Side-chain replacements in a minibinder against a CdiI immunity protein domain

Target sequence, from a CdiI immunity protein domain-containing protein: MKNELKNKILQNRDDSIEDTFCYSLFEKGFFYSNLIELMLENVEKYIYLAKNDIDIKDFLIWICQCVDQCFISHHDIDDYYIIKNYSSEIESKWINDWKKKLQSLI

Starting minibinder, 71 residues: SREAVRELLAILSNVPEEKIEEFLDEIEELVESGNFTNEEVAKAIHRLARQVPELFGYLKEIKDLVMEAFG

Computed backbone of the complex, before any changes:
Amino acid sequence: MKNELKNKILQNRDDSIEDTFCYSLFEKGFFYSNLIELMLENVEKYIYLAKNDIDIKDFLIWICQCVDQCFISHHDIDDYYIIKNYSSEIESKWINDWKKKLQSLI
Amino acid sequence: SREAVRELLAILSNVPEEKIEEFLDEIEELVESGNFTNEEVAKAIHRLARQVPELFGYLKEIKDLVMEAFG
Repeated sequence: MKNELKNKILQNRDDSIEDTFCYSLFEKGFFYSNLIELMLENVEKYIYLAKNDIDIKDFLIWICQCVDQCFISHHDIDDYYIIKNYSSEIESKWINDWKKKLQSLI
Repeated sequence: SREAVRELLAILSNVPEEKIEEFLDEIEELVESGNFTNEEVAKAIHRLARQVPELFGYLKEIKDLVMEAFG
């Protein structure tokens, strides 16, 4: 269902829902590649059905800003946030693949 | 003090008053529970900034003021 797909995507904005990509990254410090890939798949499916939904466009802008900040904070010795499973491969794939896909759907 | 942090966040503009009050309540809870640590304060600041992304450019300034006002 279209509504179920939108709700699943936007659960990432609710920091009380613990099985999302965003919760794992923001609250636990784990970047799970499978979770962002599932989220991207859901976003692509939803936009095919409802290509001008402002709530999803705002979400895409928001998540790109927040994930970028996670990497900036990880590299900042004065910031206490770290990505516990950090690797340069994860960051490279964020910059060159996942973020580009998200941005293209804005 | 609490008022000093409120004033800074209000000056940074576009931070809704309700988000400022939620943040200050979170900080006061950390103080009262004995959990006022660099790690917990950073988490609270990051949560606020995710609600108001303009604040990402001011994380250090907010941290410094919170530590001065409540520490």

The target site has a helical part, formed by F26, E27, W62, Q65, C66, Q69 and S73, and an acidic, aromatic loop part, formed by D76, D78, D79, Y80 and Y81. The binder faces it with helix 3, helix 4 and the loop between them. All structures and binding outcomes here are computed predictions, not measurements.

Each step makes replacements in the current lead, the best binder so far, and is compared with it. Residues belong to the binder unless marked as the target's.

1. A42G and L59R replace a helix 3 alanine that grazes target Y80 and a helix 4 leucine that grazes target Q69, S73 and D79. Predicted binding is far worse than that of the current lead, and no reliable complex emerges. Glycine may loosen the helix, or arginine may be too bulky here.

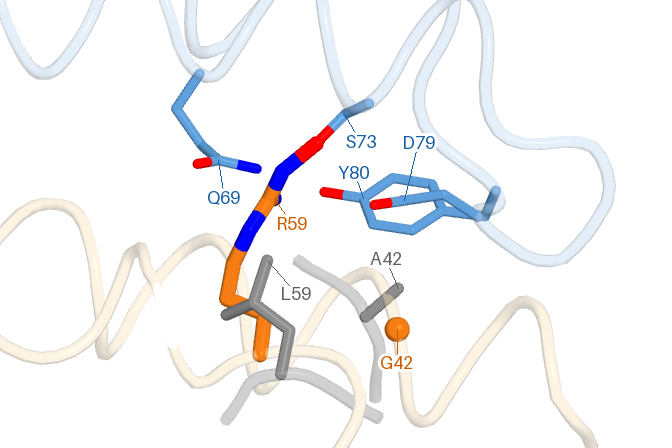
L59R and A42G near target Q69, S73, D79 and Y80, with old side chains gray, new ones orange and target residues blue. Only one of the repeated predictions is pictured each time, with dashes for its possible hydrogen bonds; the text counts only contacts that most of the models share.

2. E39L changes a helix 3 residue in light contact with target Y80, and F56Q changes a loop residue resting against target C66 and Q69. Together they sharply reduce predicted binding, leaving the binder's placement uncertain. Losing the aromatic surface at 56 is a plausible cause.

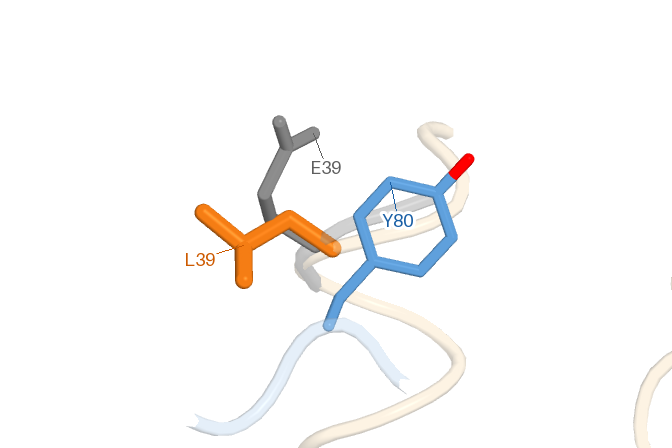
E39L beside target Y80, with the variant overlaid on the earlier design's pose.

3. H46Q replaces a helix 3 histidine that hydrogen-bonds to target D79 and lies against target Y81, while F56T removes the ring from target C66 and Q69. Predicted binding to the target: greatly reduced. No dependable contacts can be assigned. Both new residues can hydrogen-bond, but neither offers a flat ring for packing, which may matter.

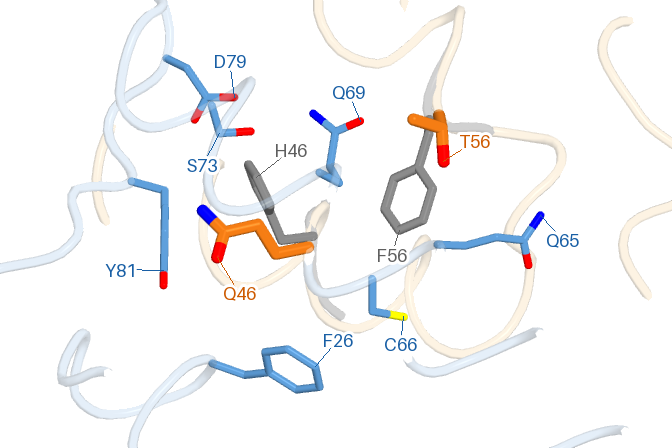
F56T and H46Q, overlaid on the earlier pose, with target F26, Q65, C66, Q69, S73, D79 and Y81.

4. N38D and R50N both lie in helix 3. N38 leans on target Y80 and hydrogen-bonds to it. R50 packs against target F26 and C66, forms a salt bridge with target E27 and makes a backbone hydrogen bond with target W62. With these replacements installed, the binder is expected to prove far inferior. Its position is unresolved, perhaps because asparagine has neither arginine's reach nor its charge.

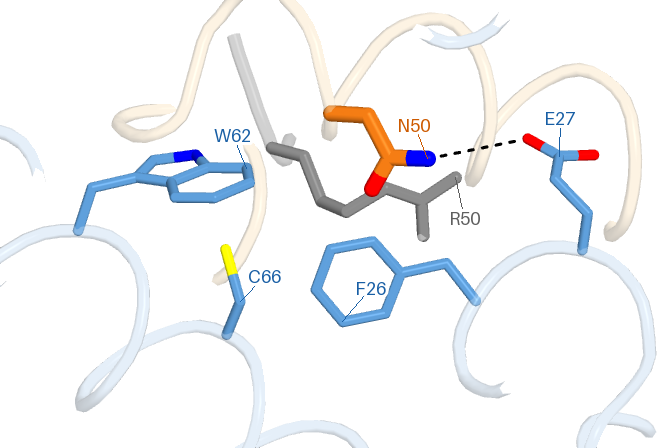
R50N with target F26, E27, W62 and C66.

5. F56I alone exchanges the ring on target C66 and Q69 for a branched aliphatic side chain. For this variant, predicted affinity declines steeply, and there is no trustworthy bound arrangement. Because the replacement is isolated, it suggests that hydrophobicity is insufficient at 56 and that phenylalanine's size or flat shape matters.

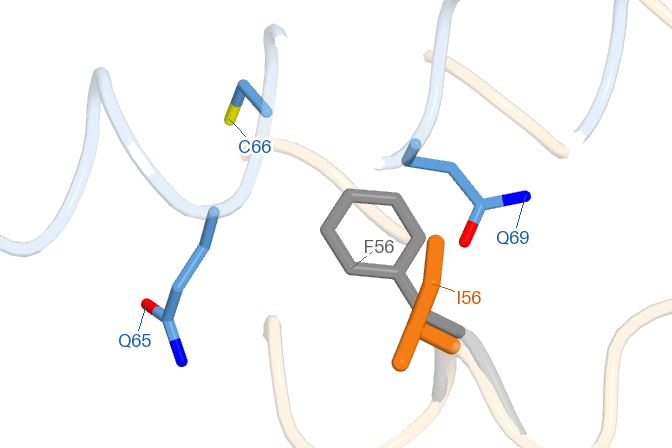
F56I, overlaid on the earlier pose, with target Q65, C66 and Q69.

6. L59E and K63I alter helix 4, where L59 brushes target Q69, S73 and D79, and K63 brushes target Y80. Modelled binding is much worse than the current lead's, with no clear docking position. Adding a negative charge and removing a positive one probably suits the acidic target loop poorly.

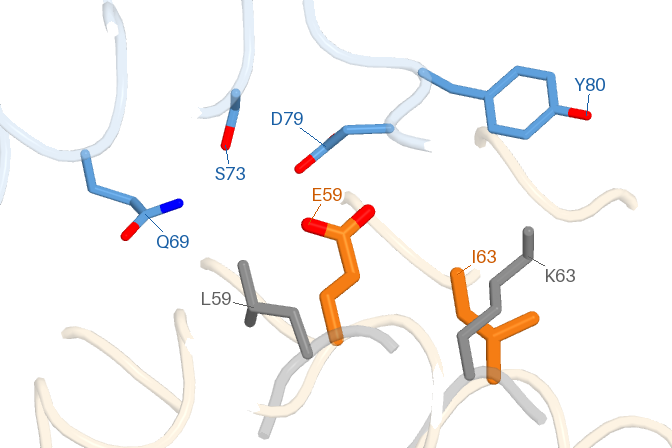
L59E and K63I, overlaid on the earlier pose, with target Q69, S73, D79 and Y80.

7. F56T and L59S put small hydroxyl-bearing residues in place of the ring on target C66 and Q69 and the leucine near target Q69, S73 and D79. The pair strongly reduces computed binding, and the contacts become uncertain. Given step 5, losing F56 could be explanation enough.

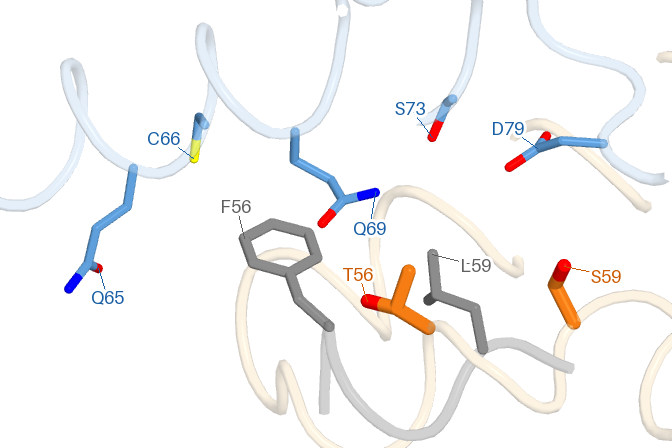
F56T and L59S with target Q65, C66, Q69, S73 and D79.

8. A4E in helix 1 and D64E in helix 4 change residues with no lasting target contact. Predicted binding to the target: essentially unchanged. Neither glutamate engages the target, which likely explains the tolerance. The starting design remains the current lead.

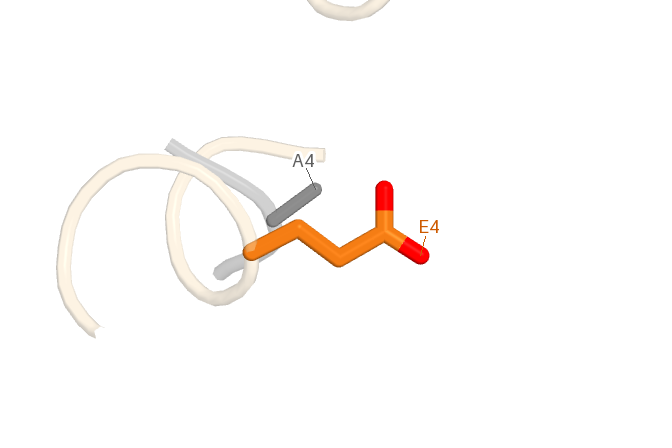
A4E, with no target residue close enough to be drawn.

9. E39F places a ring where glutamate skims target Y80, and R50Q replaces the arginine that meets target F26, E27, W62 and C66. With both installed, the design is predicted to be a far inferior binder, with no reliable placement. Neutral glutamine cannot keep the salt bridge, a possible cause, though F39 may also contribute.

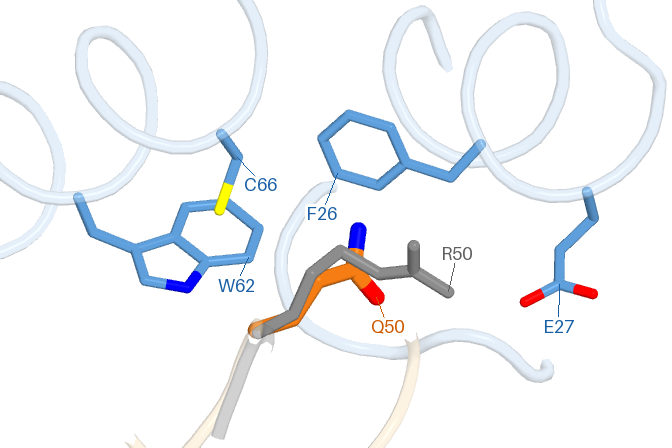
R50Q, overlaid on the earlier pose, with target F26, E27, W62 and C66.

10. R50P replaces the same arginine, while K60N shortens a helix 4 side chain lying against target D78. Computed affinity declines sharply, and the complex is poorly defined. Besides removing arginine's interactions, proline may distort helix 3, although its effect cannot be separated from that of K60N.

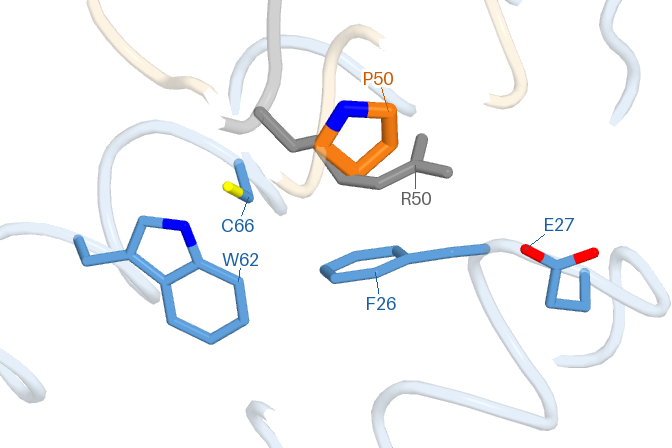
R50P with target F26, E27, W62 and C66.

11. E39D shortens the acid near target Y80, and H46F replaces the histidine contacting target D79 and Y81. Predicted binding is far worse than that of the current lead, without a credible bound structure. Phenylalanine keeps a ring but cannot hydrogen-bond through it, so the bond to target D79 may be important.

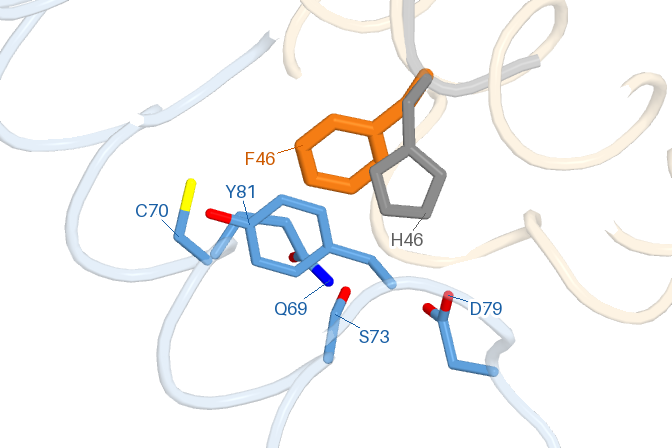
H46F, overlaid on the earlier pose, with target Q69, C70, S73, D79 and Y81.

12. N38E lengthens and charges the residue that packs against and hydrogen-bonds to target Y80. In this binder, the replacement boosts predicted binding. E38 keeps both interactions, and A42 now also packs against target Y80. The longer side chain may let helix 3 settle better against the tyrosine. This variant becomes the current lead.

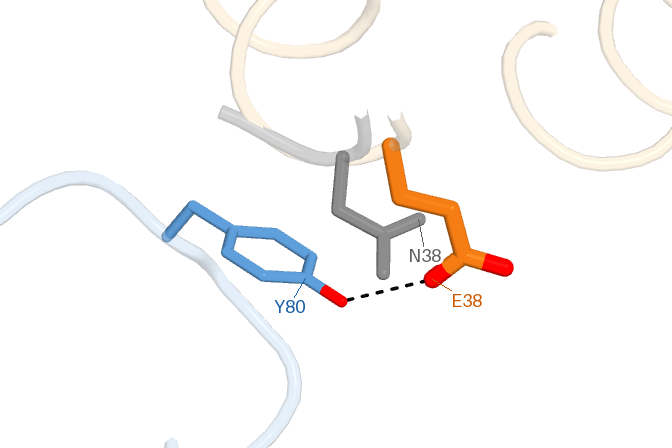
N38E beside target Y80.

13. L59H replaces the leucine that skims target Q69, S73 and D79, and K63R replaces a lysine that now skims target D78 and Y80. Predicted binding to the target: reduced. H59 rests on target D79 and R63 hydrogen-bonds to the backbone of target D78, but F56 loses its packing against target C66. That loss may outweigh the gains, and the pair is not kept.

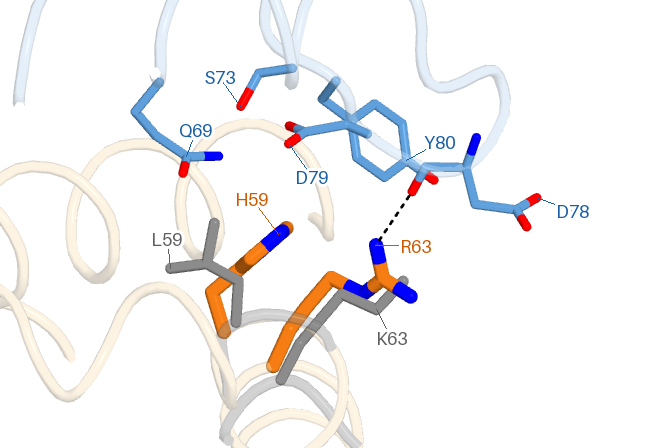
K63R and L59H with target Q69, S73, D78, D79 and Y80.

14. E68A trims a helix 4 residue that makes no persistent target contact. With it installed, the binder is expected to prove roughly equivalent. A68 also stays off the interface, which likely explains the result. P53 gains packing against target Q65 without evident benefit, and the current lead stands.

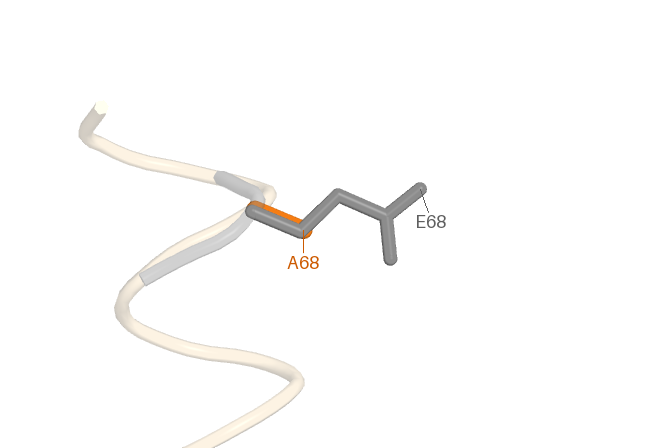
E68A, with no target residue near enough to be drawn.

15. I45V shortens a helix 3 residue without steady target contact, and K63R again replaces the lysine near target D78 and Y80. For this variant, predicted affinity improves. R63 again bonds to the backbone of target D78, while V45 stays off the target. F56 gains packing against target Q65, and L59 against target Q69. Neither replacement is tested alone, but the result points to L59H as the likelier liability in step 13. Both are carried forward with N38E.

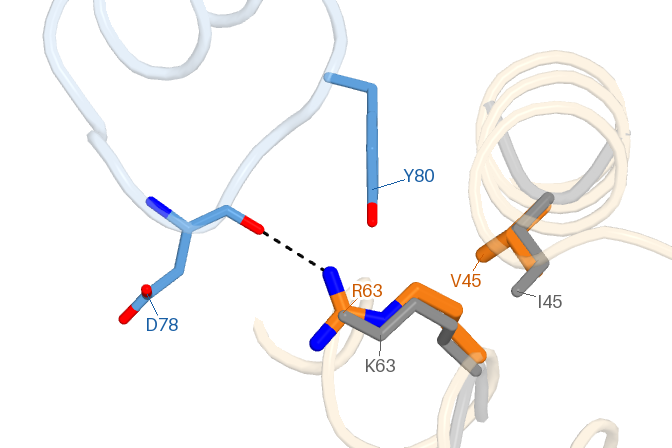
K63R and I45V with target D78 and Y80.

16. G57P replaces a loop glycine with no stable target contact. K60H replaces a lysine that, in the current lead, forms a salt bridge with target D76 and lies against target D78. Predicted binding is better than that of the current lead, and both replacements are kept. H60 hydrogen-bonds to target D76 and packs against target D78 and D79, although A42 loses its packing on target Y80. P57 makes no steady contact. The histidine ring may fit the acidic loop better, proline may stiffen the binder's loop, or both may help.

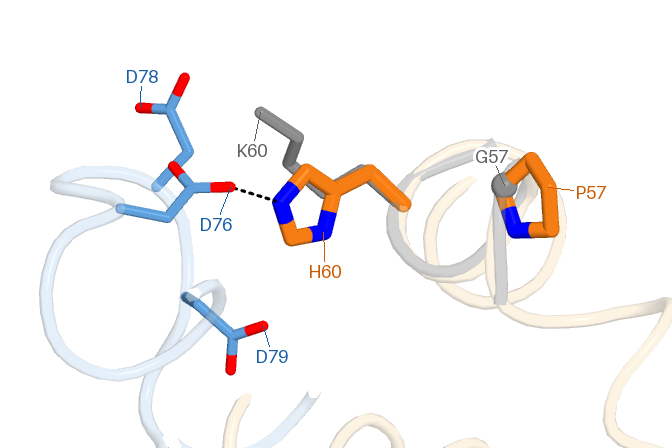
K60H and G57P with target D76, D78 and D79.

The best design carries N38E, I45V, G57P, K60H and K63R. It is predicted to bind far better than the start, and its interface is modelled with confidence.

Final sequence: SREAVRELLAILSNVPEEKIEEFLDEIEELVESGNFTEEEVAKAVHRLARQVPELFPYLHEIRDLVMEAFG

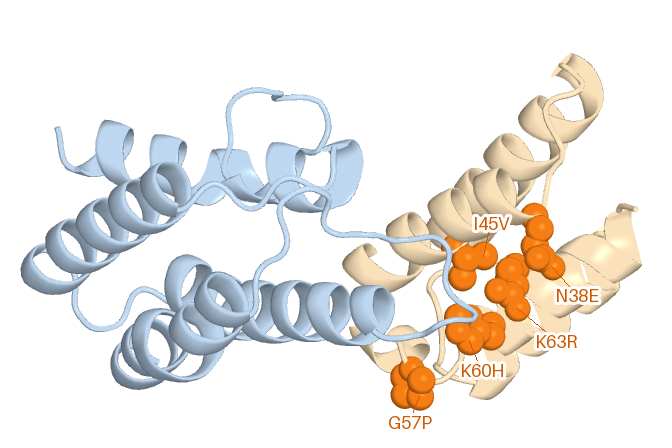
The whole final complex, with the target pale blue, the binder pale orange and side chains that differ from the start as orange spheres.

Against the helical part of the site, the predictions favor long, positive side chains and an aromatic ring. R47 and R50 form salt bridges with target E27, and R50 also reaches target F26, W62 and C66. F56 covers target Q65, C66 and Q69, flanked by nonpolar P53 on target Q65 and L59 on target Q69.

Against the target loop, they favor hydrogen-bonding side chains, some of which also pack: E38 at target Y80, supported by packing from E39; H46 at target D79; H60 across target D76, D78 and D79; and R63 at the backbone of target D78. The support for H60 and R63 is shared with their companion replacements, G57P and I45V.

The clearest thing to avoid is losing the ring at 56, where even isoleucine is predicted to bind poorly. Paired replacements also argue, less directly, against giving up R50 or H46 and against charged or polar residues at 59. Away from the interface, the replacements tried at 4, 64 and 68 make little predicted difference.